Side-chain changes in a minibinder against a MobA-like NTP transferase domain

An aspartate in a surface loop, with two more aspartates nearby, marks this site on a bacterial MobA-like NTP transferase domain-containing protein. Beside it lie a largely nonpolar C-terminal helix and a loop bearing phenylalanine and glutamate. None of the binders was made or assayed; all structures and binding effects are predictions.

Target sequence: MTDGPIVIVLAAGRGTRFRTSGGDGSKLQADLHGKPVLDHVLAAVERSGLKHHVVRSADSDGMADSIAAGVRATATASGWLILPGDLPLIGEMSLHRVAKALAEQPVVVPTFEGNRGHPVGFARECFDALAALSGEAGAASVVQRYREQGRALLLPLDDPGILTDIDTLDDLQRVRDLLAVAR

Starting binder, 68 residues: QERPRNAEERKLLFLALLAQHLHEKARARRLRGEVEDPEHMIQVEAALPARAERNMRRYREARERAAQ

The binder's first helix lay along the target's C-terminal helix and reached Asp165, Asp167 and Asp171, while its second met the target's Phe112 loop. Each variant was compared with the parent sequence, the best design up to that point. Below, mutated residues belong to the binder and their contact partners to the target.

In Asn6→Thr + His21→Phe, the loop asparagine had no lasting contact, and the first-helix histidine rested against Asp171 and Arg174. The variant ranked level with the parent sequence. Phe21 kept both neighbours and reached Leu178, a sensible nonpolar contact that brought this pair no net gain.

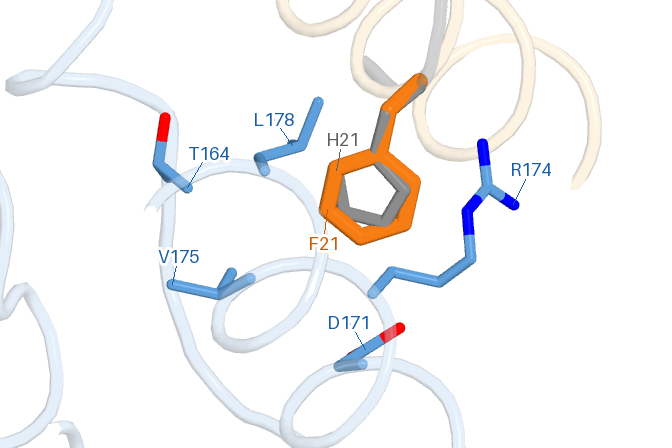
His21→Phe near the target's Asp171, Arg174 and Leu178, with the old side chain gray, the new one orange and target residues blue. Throughout, dashed lines are the polar contacts of just the one model drawn; the text follows the consensus of the predictions, so the two can differ.

Arg29→Ile + Glu34→Ser replaced a first-helix arginine bridging to Asp165 and Asp167, and a loop glutamate that grazed the target's Arg17. Binding was predicted to be weaker. Neither replacement held a contact and the binder shifted, probably because isoleucine offered the aspartates no counter-charge.

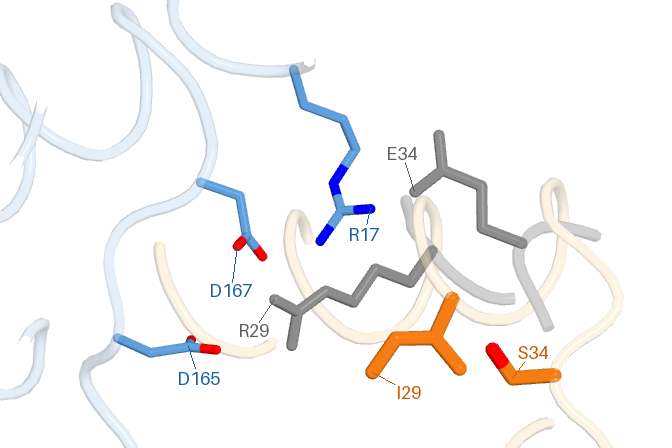
Arg29→Ile + Glu34→Ser with the target's Arg17, Asp165 and Asp167.

Leu22 lay against Pro160, Leu163 and Thr164, whereas Ala46 in the second helix was clear of the target. With Leu22→Pro + Ala46→Gly, the design ranked far lower. No reliable binding arrangement emerged. Proline lacks the backbone NH a helix needs and glycine favors flexibility, so both helices may have suffered.

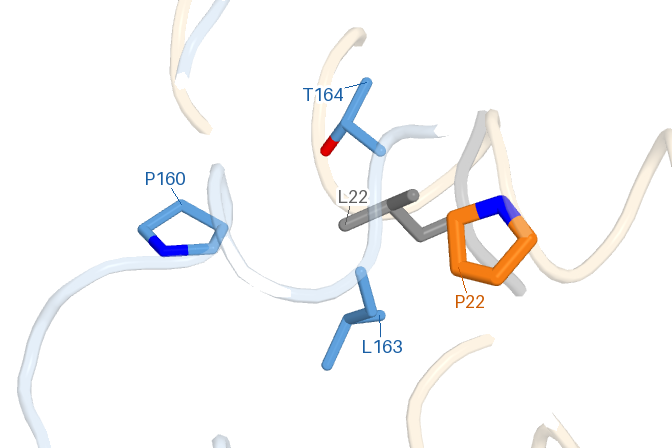
Leu22→Pro beside the target's Pro160, Leu163 and Thr164.

Leu13→Thr + Arg51→Leu altered a first-helix contact with Val181 and a second-helix arginine that leaned on Phe112 and Glu113, pairing with Glu113 and Asp158. The modelled interaction got much weaker. Both replacements kept the packing contacts, which points to the lost salt bridges, though threonine's poorer helix propensity could have contributed.

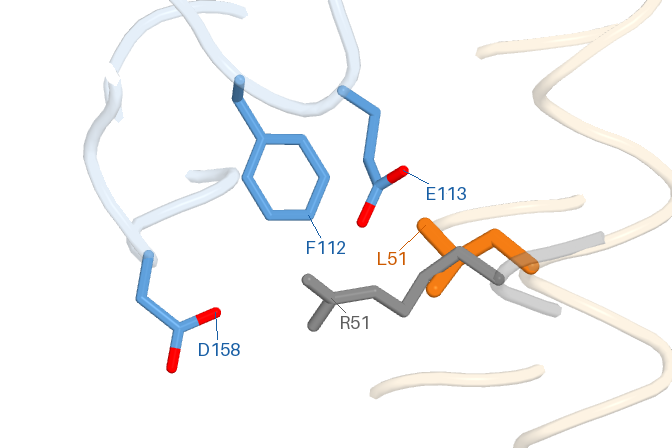
Arg51→Leu with the target's Phe112, Glu113 and Asp158.

Leu17→Lys + Glu24→Gln changed first-helix residues that touched Leu178 and formed a salt bridge with Arg174, respectively. Predicted binding hardly changed. In a shifted pose, Lys17 lay against Leu178 and Val181, presumably using its aliphatic stem. Gln24 stayed against Arg174, and the binder's His21 gained a hydrogen bond there, perhaps offsetting the lost bridge.

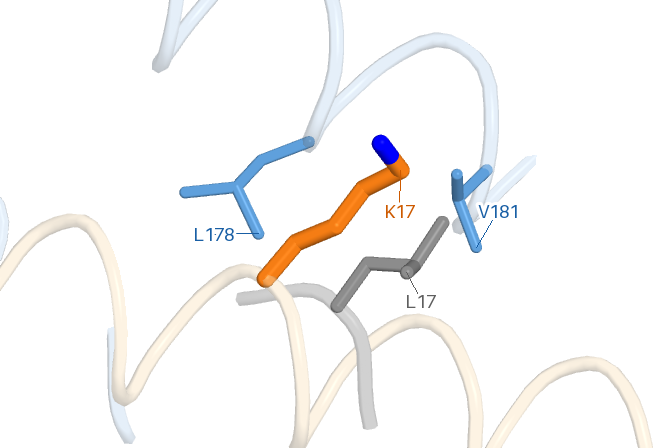
Leu17→Lys beside the target's Leu178 and Val181.

Arg29→Glu + Ala46→Val reversed the charge paired with Asp165 and Asp167 and enlarged a residue without target contacts. This variant was predicted to bind much more weakly. The pose moved, Val46 touched no target residue, and Glu29 sat close to Asp167. Attraction had probably become repulsion, consistent with a steeper fall than the isoleucine variant's.

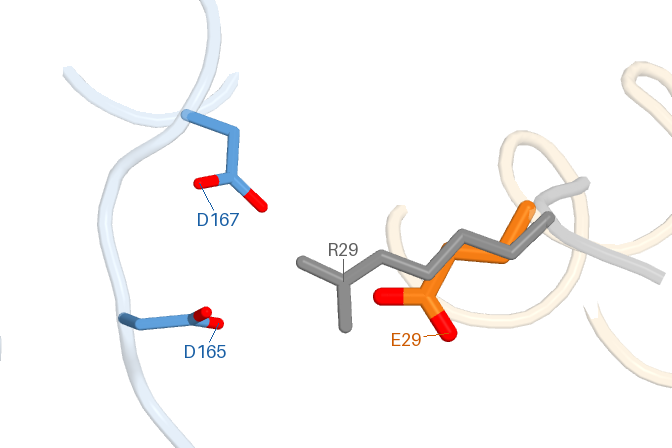
Arg29→Glu facing the target's Asp165 and Asp167.

In Leu15→Met + Ile42→Gln, the first-helix leucine had only brushed Pro160, and the second-helix isoleucine had no partner. The ranking stayed about the same. The binder settled differently, with Met15 grazing Glu113 and Gln42 still free, suggesting that both positions were peripheral.

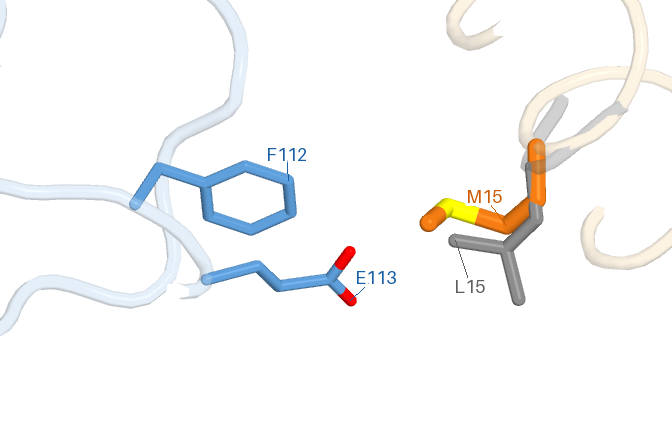
Leu15→Met near the target's Phe112 and Glu113, with the old binder superposed on the new pose.

Phe14→Trp + Glu36→Tyr enlarged a first-helix ring resting on Leu178 and Ala182 and replaced a loop residue with no stable contact. The design fell far lower in rank. Its placement on the target was uncertain. The indole may have been too bulky, but the tyrosine's effect could not be separated.

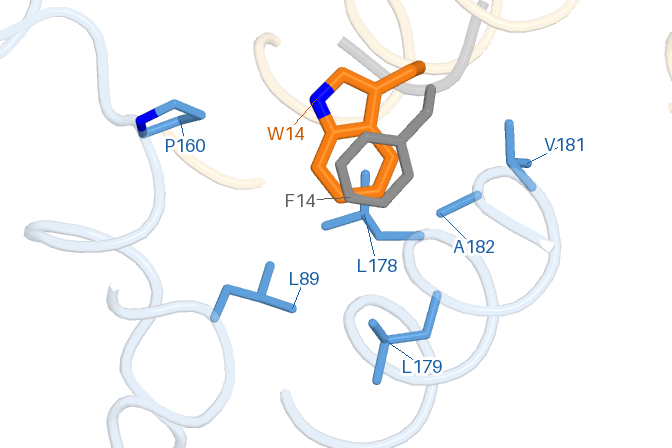
Phe14→Trp with the target's Leu178, Val181 and Ala182.

Neither residue changed in Glu36→Asp + His40→Phe had held a target contact. The modelled interaction got weaker. Asp36 remained free, while Phe40, in the second helix, lay against Gly114 and Asn115. That small, polar stretch may suit a phenyl ring poorly, but the contacts gave no clear explanation.

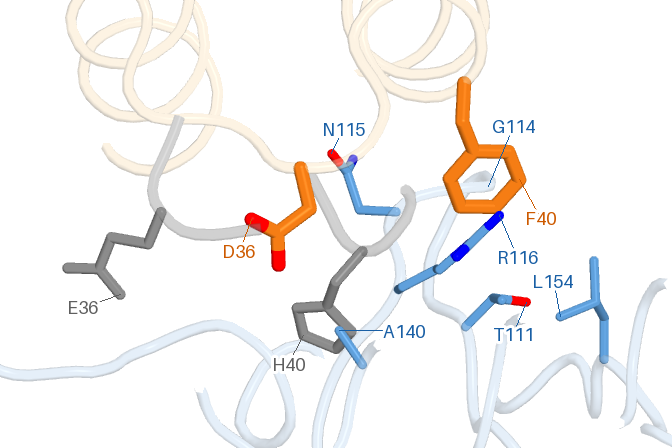
His40→Phe + Glu36→Asp near the target's Gly114, Asn115 and Arg116, with the old binder superposed on the new pose.

Ile42→Arg + Arg51→Asp combined a noncontacting position with the arginine that met Phe112, Glu113 and Asp158. The variant ranked lower. Arg42 found no partner, and Asp51 faced the like charge of Glu113. As with leucine, losing the salt bridges was the likely cost, although the contacts did not explain why this pair fell less.

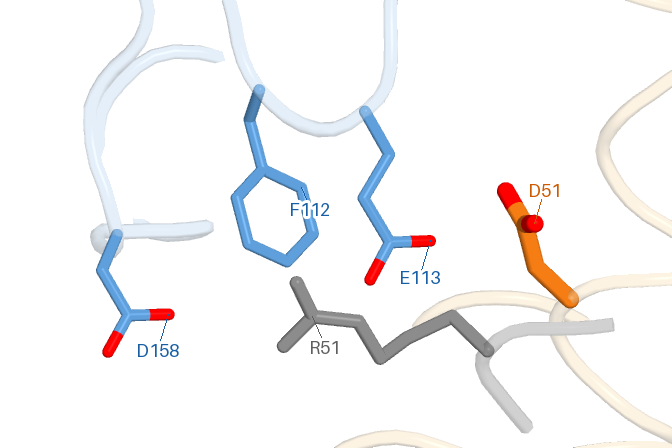
Arg51→Asp with the target's Phe112, Glu113 and Asp158.

Arg10, early in the first helix, lay against Ala182 and Arg183; the binder's loop residue Asp37 had no partner. Arg10→Phe + Asp37→Val was predicted to bind far more weakly. No dependable pose was found. Two hydrophobic groups in probably exposed positions may have unsettled the binder, though that is conjecture.

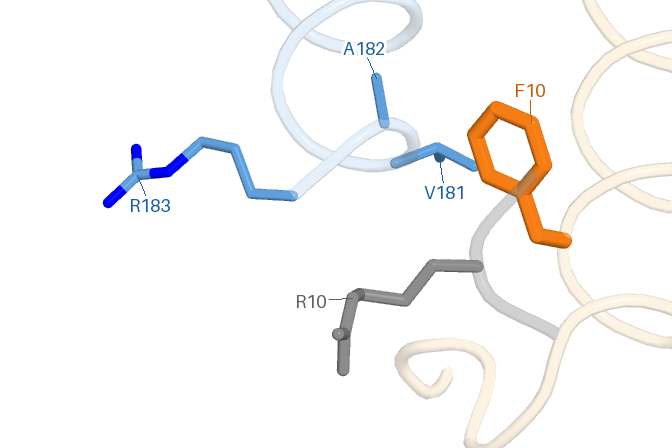
Arg10→Phe by the target's Val181, Ala182 and Arg183.

His21→Phe + Ala28→Gly revisited the histidine on Asp171 and Arg174, along with a first-helix alanine that did not engage the target. The modelled interaction got stronger, and this variant became the parent sequence. In a shifted pose, Phe21 contacted Thr164, Asp171, Arg174, Val175 and Leu178, and the binder's Glu36 paired with Arg116, while its Glu24 lost the Arg174 bridge. Gly28 made no contact. Since Phe21 had been neutral alongside Thr6, glycine may have let the ring seat better, but neither mutation was tried alone.

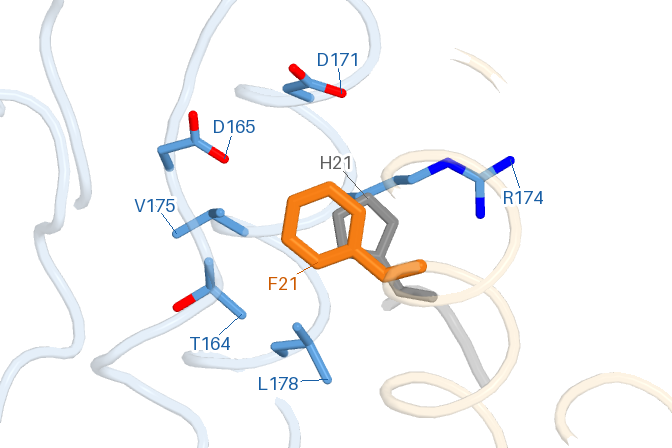
His21→Phe among the target's Thr164, Asp171, Arg174, Val175 and Leu178.

Ile42→Lys + Ala52→Ser changed two second-helix residues lacking target contacts. The rank was essentially unchanged. Neither replacement reached the target, which probably explained the indifference.

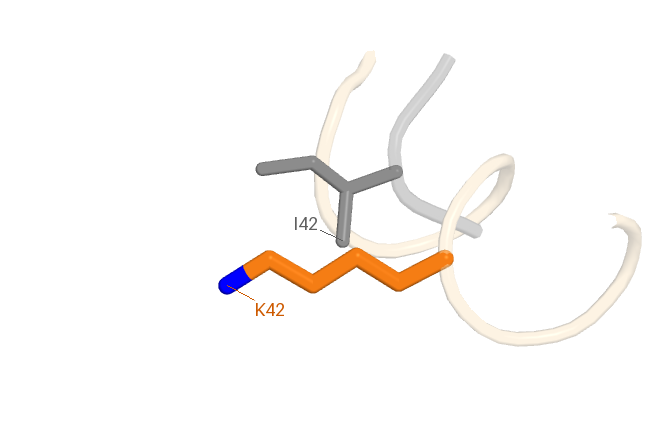
Ile42→Lys, with no target residue near enough to draw.

In the current parent sequence, Leu22 touched Phe112 and His40 had no partner. Leu22→Phe + His40→Lys left the modelled interaction about as strong. Phe22 spanned Phe112, Pro160, Leu163 and Thr164, Lys40 stayed free, and the binder's Glu36 lost its bridge. The patch apparently had room for a ring without rewarding it overall.

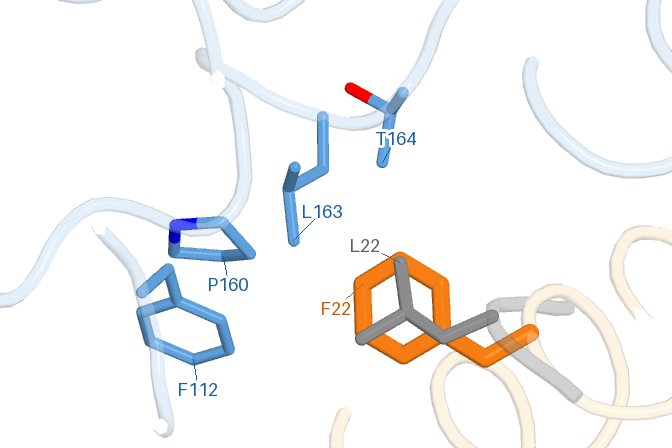
Leu22→Phe with the target's Phe112, Pro160, Leu163 and Thr164.

Phe21→Trp + Arg58→Gln enlarged the ring lying between Thr164 and the target's C-terminal helix and neutralized a noncontacting second-helix arginine. The variant ranked much lower. Trp21 kept the same neighbours and even hydrogen-bonded to Asp171, while Gln58 stayed free, so the contacts did not explain the drop. Crowding, or less positive charge against an acidic site, could have mattered.

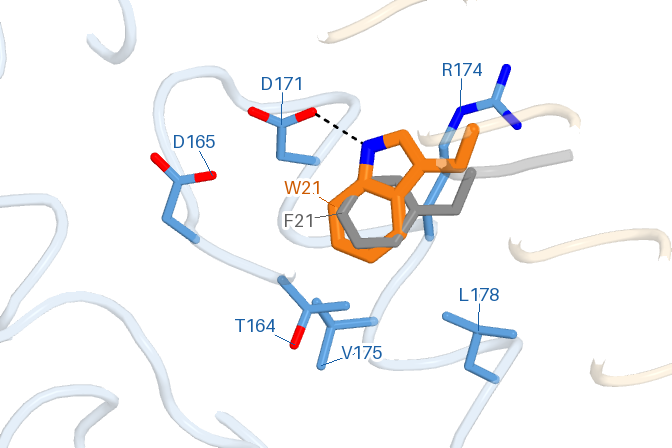
Phe21→Trp among the target's Thr164, Asp171, Arg174, Val175 and Leu178.

Leu13→Ile + Phe14→Glu changed the leucine on Val181 and the ring on Leu178, Val181 and Ala182. Binding was predicted to stay much the same. The pose shifted, putting Ile13 against Ala182 and Glu14 against Leu179 and Ala182. New contacts from the binder's Pro4, Arg10 and Leu15 may have compensated, so an aromatic ring seemed dispensable here.

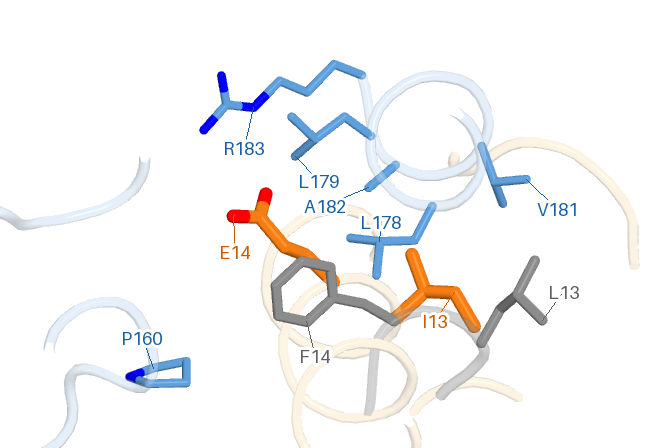
Leu13→Ile + Phe14→Glu along the target's Leu178, Leu179, Val181 and Ala182.

Ile42→Lys + Pro49→Lys replaced two second-helix residues that stood clear of the target. This variant was predicted to bind more tightly and became the parent sequence. Neither lysine made contact, but the binder's Leu18 regained Leu89, its Leu22 regained Thr164 and its Glu24 again bridged to Arg174, while Phe21 lost Val175. Lys42 had been neutral alongside Ser52, hinting that removing the proline steadied the helix, although added positive charge may also have helped.

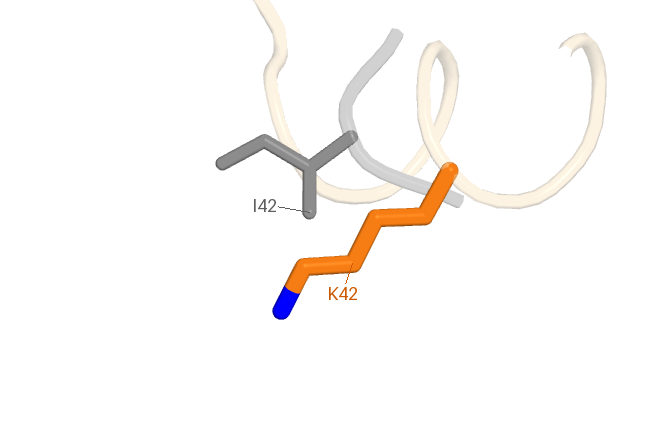
Ile42→Lys, shown without target residues because none lies close enough.

The best design overall carried His21→Phe + Ala28→Gly + Ile42→Lys + Pro49→Lys. It ranked far higher than the start, with a confidently predicted interface.

Final binder: QERPRNAEERKLLFLALLAQFLHEKARGRRLRGEVEDPEHMKQVEAALKARAERNMRRYREARERAAQ

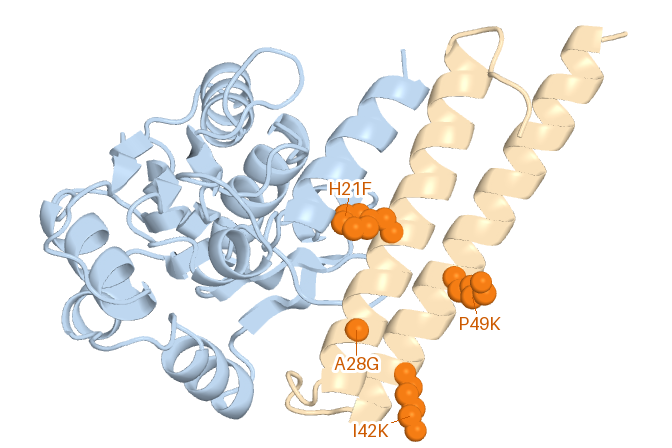
The final complex, with the target pale blue, the binder pale orange and side chains differing from the start as orange spheres.

For this target, the predictions favor positive binder side chains facing two acidic patches: Lys25 and Arg29 at the aspartates around Asp165, and Arg51 at Glu113 and Asp158. Lys25 was never varied, but every variant lacking Arg29 or Arg51 ranked lower. Between these anchors, they favor nonpolar packing, with the binder's Leu18 and Leu22 around the target's Pro160, its Leu48 on Phe112, and its Phe21, accompanied by Gly28, against Thr164, Asp171 and Arg174. Binder positions 14, 17 and 24 tolerated changes in charge. Since mutations always came in pairs, the cautions are inferences: avoid neutral or acidic residues at binder positions 29 and 51, tryptophan at 14 or 21, hydrophobic swaps at 10 and 37, and proline within either helix.